# Designing a minibinder against an HTH deoR-type domain-containing protein

The target was an HTH deoR-type domain-containing protein from Bacillota.

Target sequence: MFAEERKKQIMDLLRRKMRVTVEELVTAFGVTGTTIRTDLRELETLGYINRTHGGAIICDYDINPEDSIQERRDKNLAQKMQIARKARSFIEDGDIIIIDSGTTTYELARELSSARDITVVTNDLKIGLELQKNREISLILIGGKVRNSFECTVGMTGIRLLDMLAVDKLFMSANALSLSNGATTPNIDQAEIKSKMIDISQKAYLLCDSSKIGKRTLCSFAAVNVFDSIITDRGILPEEKERLEQEGANILLCD

Starting binder sequence: MRYRVRELSRDGQRVIYEATNVDDPSDVHRVDARFTKEEYDPDKQDLKALPATPLSNPGGRKWLSVLVELTDKETGEVQKQWTRAKIIN

All structures and outcomes here come from computational predictions evaluated at the interface, not from measurements.

## Binder loops facing target F90, K203 and D199

Round 1 made the binder mutations E39→I + R61→E, and the pair came out behind in the prediction. Binder E39 had rested against target F90 and Y205, hydrogen-bonded to Y205 and formed a salt bridge with K203, while R61 had no consistent partner. The variant could not be placed reliably. Isoleucine can make neither polar bond, a plausible cost, though the charge reversal at 61 may also have mattered.

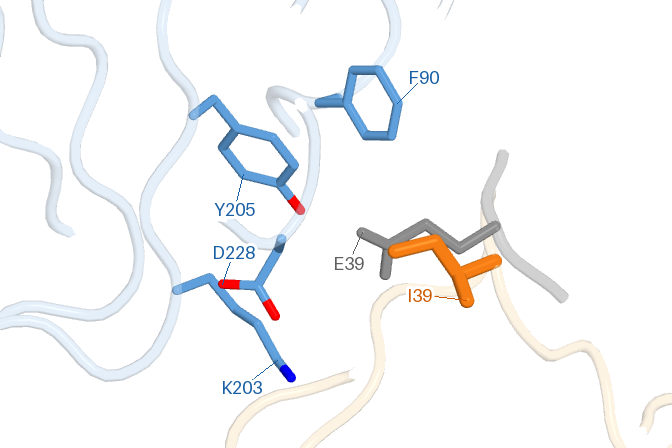
E39→I near target F90, K203, Y205 and D228, with the old side chain gray, the new one orange and target residues blue. Throughout, dashed lines are the polar contacts of just the one model drawn; some don't hold up in repeat predictions, and the text doesn't count them.

In round 2, T36→E + E39→F + R84→D ranked far lower, leaving the binding mode uncertain. Binder T36 had leaned on target F90, and R84, on a strand, had hydrogen-bonded to the backbone of target I198, S201 and V226. Aspartate cannot donate those bonds and would put negative charge near target D228. Phenylalanine at 39 also gave up the salt bridge, so several causes were possible.

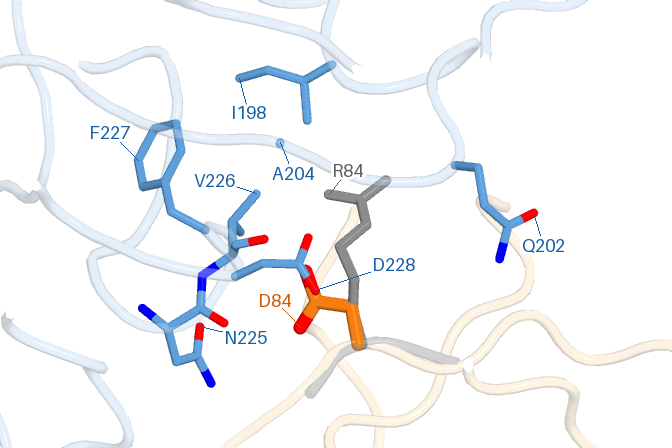
R84→D overlaid on the parent's pose, near target I198, V226 and D228.

Round 3 tried N57→S, which left the ranking essentially unchanged. Serine found a hydrogen bond to target D199 where the loop's asparagine had no regular contact. The bond apparently added little, and the parent sequence stayed.

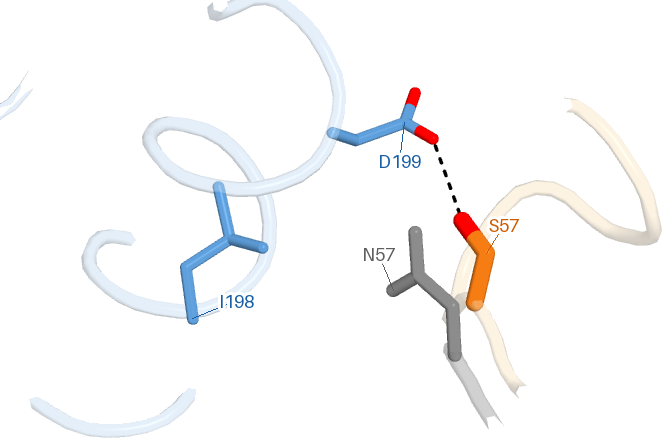
N57→S beside target I198 and D199.

E38→Y, in round 4, was strongly disfavored by the calculation. The binder's glutamate had paired with target K86 and lain against F90, whereas the tyrosine variant yielded no trustworthy complex. A bulky ring may fit this edge poorly.

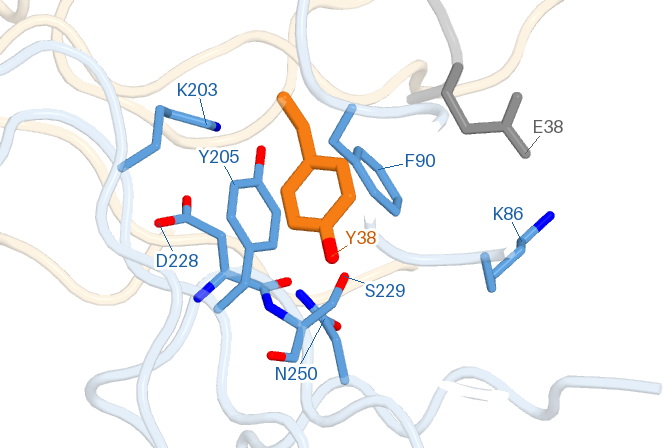
E38→Y overlaid on the parent's pose, near target K86 and F90.

Round 5 combined E38→Y + L55→M + W63→E and fell far behind, again without a dependable placement. Binder L55 had touched target N225 and V226, and W63 had covered S201 and Q202. Since the tyrosine alone had caused a large drop, this said little about the other mutations.

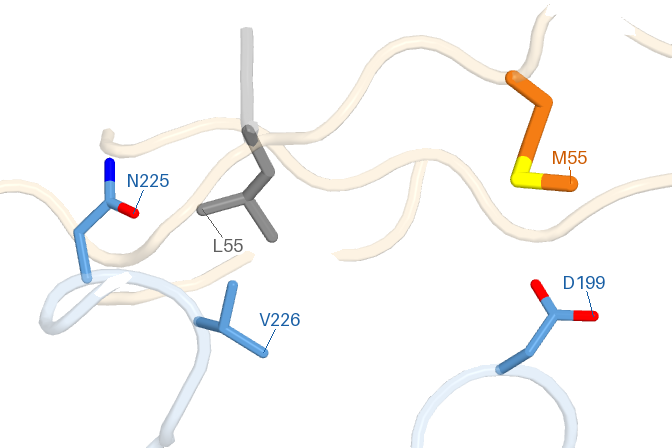
L55→M overlaid on the parent's pose, near target N225 and V226.

Round 6, E39→K + S56→T, was predicted to diminish binding. Binder S56 had only grazed target A223 and N225, and the new arrangement was uncertain. Lysine at 39 might have suited nearby target D228, but it would also turn the attraction to K203 into repulsion.

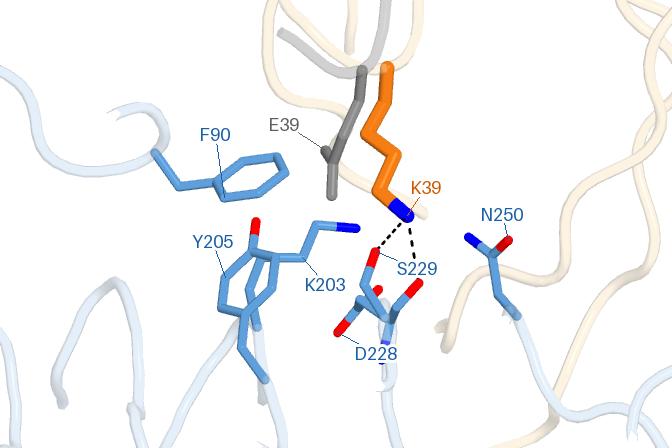
E39→K near target K203, Y205 and D228.

In round 7, E38→Q + L55→A came out far ahead and became the parent sequence. Glutamine kept the contact with target F90 and traded the K86 salt bridge for a hydrogen bond to the backbone of target S89. Alanine still touched target N225 and V226, and its binder neighbors gained backbone hydrogen bonds, P54 to target N225 and S56 to target A223.

The smaller side chain may have let the loop settle closer, although the mutations were not separated here. Elsewhere, binder T36 shifted from target F90 to K203, E39 left F90, and D32 lost its bond to target Q202.

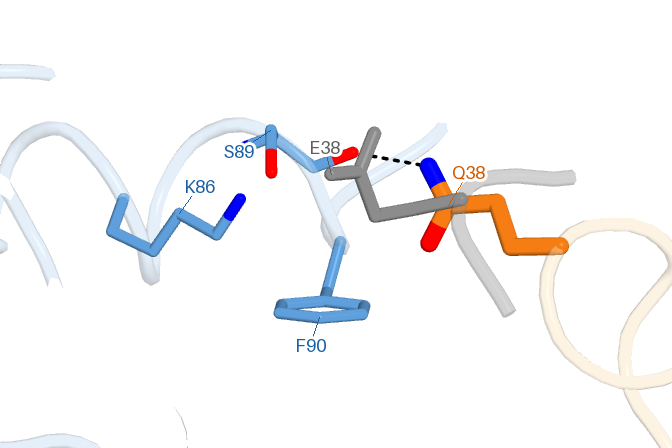
E38→Q beside target K86, S89 and F90.

## The binder strand along target V226 and D228

Round 8 introduced Q38→H + P58→H + R84→Y, which ranked far below the new parent sequence and gave no credible placement. All three positions had been engaged. Binder Q38 met target S89 and F90, P58 lay on target F221 with a backbone bond to S195, and R84 combined bonds to the target backbone with a D228 salt bridge. Tyrosine could hardly reproduce that network, but the blame could not be divided.

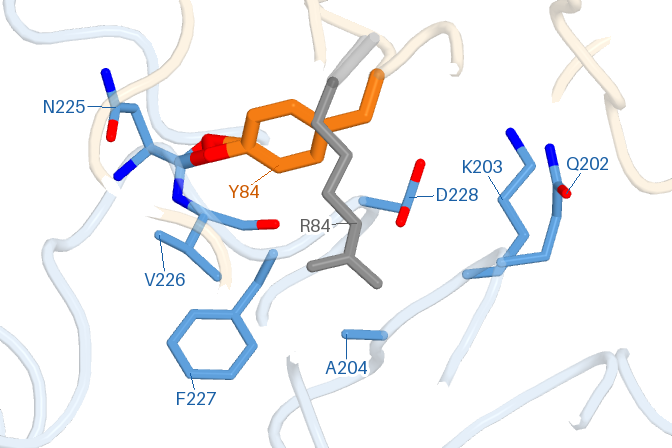
R84→Y near target V226, F227 and D228.

With S56→N + Q81→V + R84→P, round 9 was predicted to destabilize the complex sharply. Asparagine preserved the backbone bond to target A223, and valine, like the glutamine before it, only brushed target N250. Proline sat against target V226, F227 and D228 but lost the arginine's hydrogen bonds and salt bridge, making it the likeliest cause. Binder N57 also lost the bonds it had by then formed with target S195.

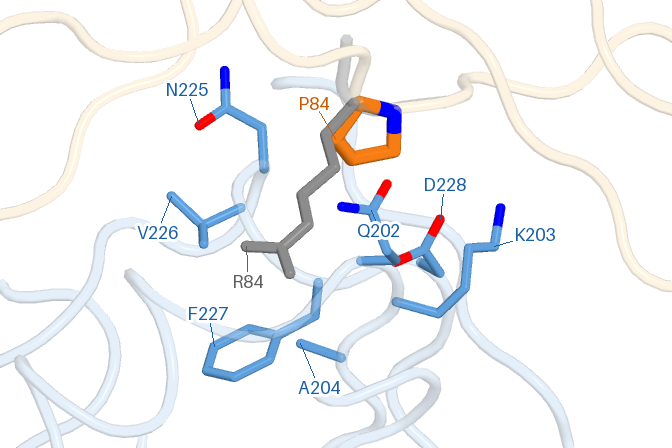
R84→P near target V226, F227 and D228.

Round 10, Q38→H + S56→F + P58→L, ranked lower. Histidine stayed on target F90 and bonded to E92 instead of S89. Phenylalanine lost the backbone bond to target A223, leucine kept neither of proline's contacts, and binder A55 and N57 lost contacts too. The larger side chains probably disturbed the fit of the whole loop.

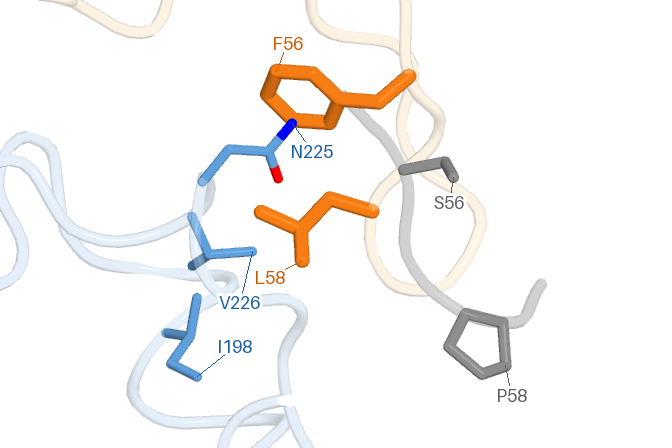
P58→L + S56→F near target I198, N225 and V226, with the old binder overlaid on the new pose.

Q81→R, in round 11, made no real difference to the prediction and was not kept. Arginine reached the backbone of target D228 with a hydrogen bond, where glutamine had merely skimmed N250. As in round 3, an extra bond was not enough, perhaps because water could satisfy the same groups.

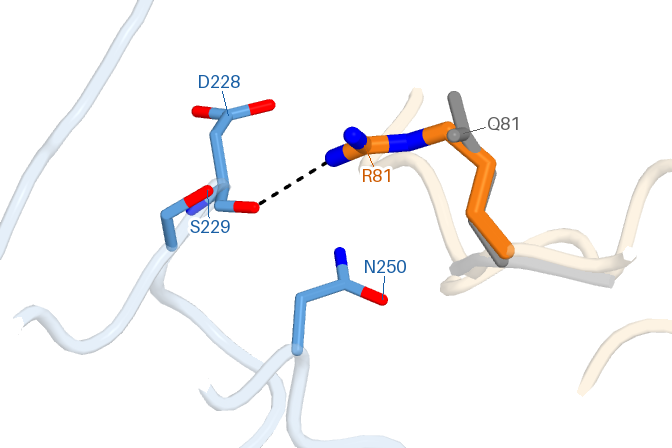
Q81→R near target D228, S229 and N250.

## The binder loop over target S195, I198 and N225

Round 12 tested N57→H + W63→F + Q81→L, and the calculation strongly disfavored it. Histidine exchanged asparagine's hydrogen bonds with target S195 for contact with I198 and D199. Position 63 remained only loosely in touch, leucine settled on target N250, and binder A55 lost target V226. The polar ring may have suited the site poorly, but these contacts did not clearly explain so large a drop.

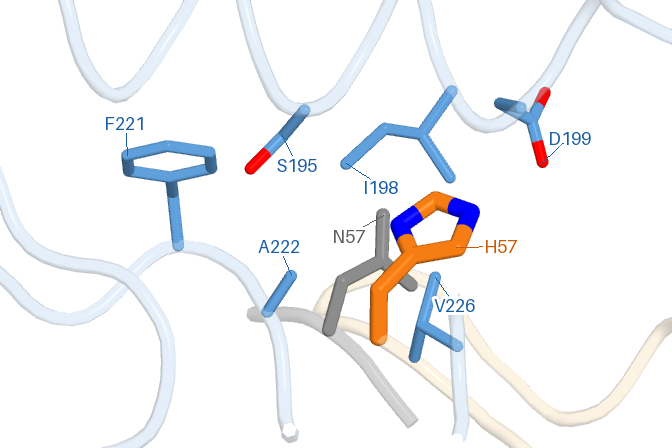
N57→H near target S195, I198 and D199.

In round 13, T53→R came out behind. Threonine, on the strand leading into the loop, had scarcely reached target N225. Arginine made a hydrogen bond to the backbone of target Q246, but the backbone bond between binder S56 and target A223 disappeared. The new bond seems to have come at the expense of the loop's seating.

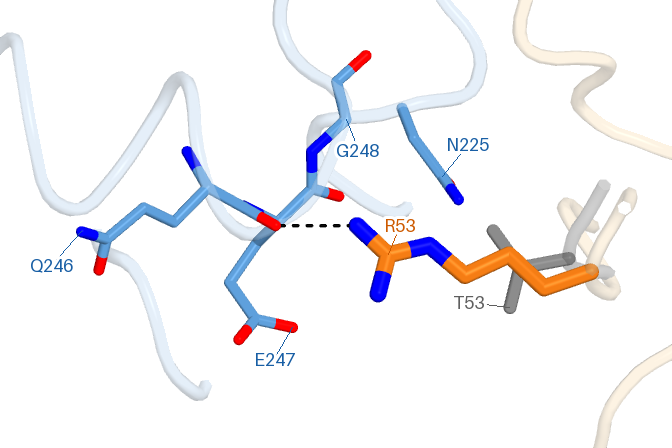
T53→R near target N225, Q246 and E247.

Round 14 brought N57→L + G60→S + Q81→R, which was predicted to boost binding, and all three entered the parent sequence. Leucine gave up the hydrogen bonds to target S195 and nestled against S195, I198, D199 and A222, a partly nonpolar patch suited to an aliphatic side chain. Serine bonded to target D199 where glycine had no steady partner, and arginine met target N250 and the backbone of D228.

Binder W63 also gained a bond to target D199 and S56 one to target N225, while P58 lost its bond to target S195. Because Q81→R alone had been neutral, the loop mutations were the likelier source of the gain, though neither was tested alone.

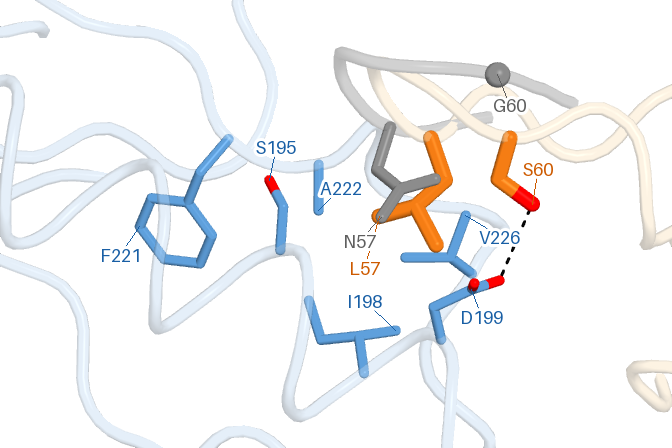
N57→L + G60→S near target S195, I198, D199 and A222.

A55→L, in round 15, restored the original residue and ranked lower. Leucine touched target V226 but no longer N225. Binder S56 and S65 also lost their contacts with target N225, and R81 left target N250. This single mutation supported the idea from round 7 that a small residue at 55 lets the surrounding binder lie close.

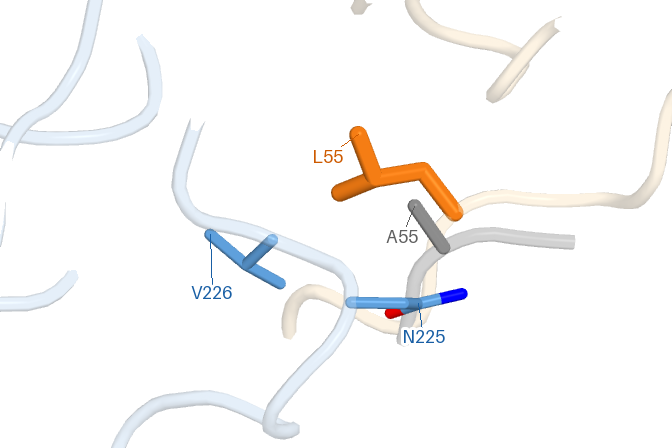
A55→L beside target N225 and V226.

## Binder positions around the rim

Round 16 tried P51→G, which was favored by the calculation and carried forward. Neither residue made a lasting contact with the target, so contacts did not explain the gain. Proline restricts the backbone and cannot donate a strand hydrogen bond, so replacing it may have relaxed the strand ahead of the binding loop.

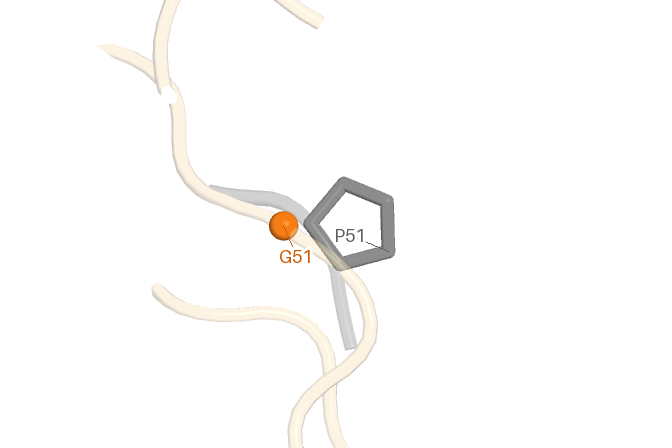
P51→G, with no target residue close enough to be drawn.

In round 17, F35→L + Q38→L fell far behind in the prediction. Binder F35 had made only glancing contact with target K203, Q38 had rested on target F90, and the variant could not be positioned with confidence. Leucine might seem a natural partner for F90, but this edge may prefer a polar side chain, or F35 may have supported the binder's own loop.

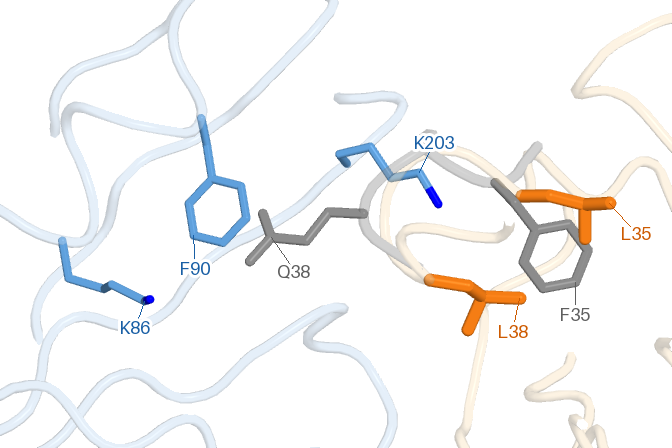
F35→L + Q38→L overlaid on the parent's pose, near target K86, F90 and K203.

## The whole interface

The best design was the one from round 16, carrying E38→Q + P51→G + L55→A + N57→L + G60→S + Q81→R. It ranked far above the start, with a confidently predicted interface.

Final binder sequence: MRYRVRELSRDGQRVIYEATNVDDPSDVHRVDARFTKQEYDPDKQDLKALGATPASLPGSRKWLSVLVELTDKETGEVQKRWTRAKIIN

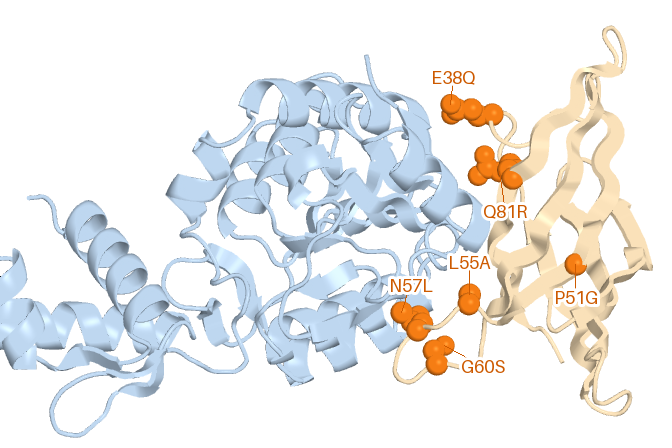
The final complex, with the target pale blue, the binder pale orange and side chains that differ from the start as orange spheres.

For this target, the predictions favored a binder loop lying close enough for its backbone to bond with target A223 and N225. That went with a small alanine at 55, serine at 56, leucine at 57 against target I198 and A222, and proline at 58 on target F221. Binder S60, K62 and W63 supplied hydrogen bond donors and positive charge around target D199, and glycine was preferred to proline at 51.

Beside the loop, the predictions favored keeping binder R84, which bonded to the target backbone and paired with D228, and E39, which paired with target K203. Every variant replacing either ranked lower, though always alongside other mutations. Binder R34 and W82 added backbone bonds to target K203 and N250, and glutamine was the best-ranked choice at 38 against target F90.

The calculations argued against tyrosine at 38, arginine at 53 and leucine at 55, and less directly against bulk at 56 and 58. A lone new hydrogen bond earned little, and variants that loosened the loop's hold on the target came out behind.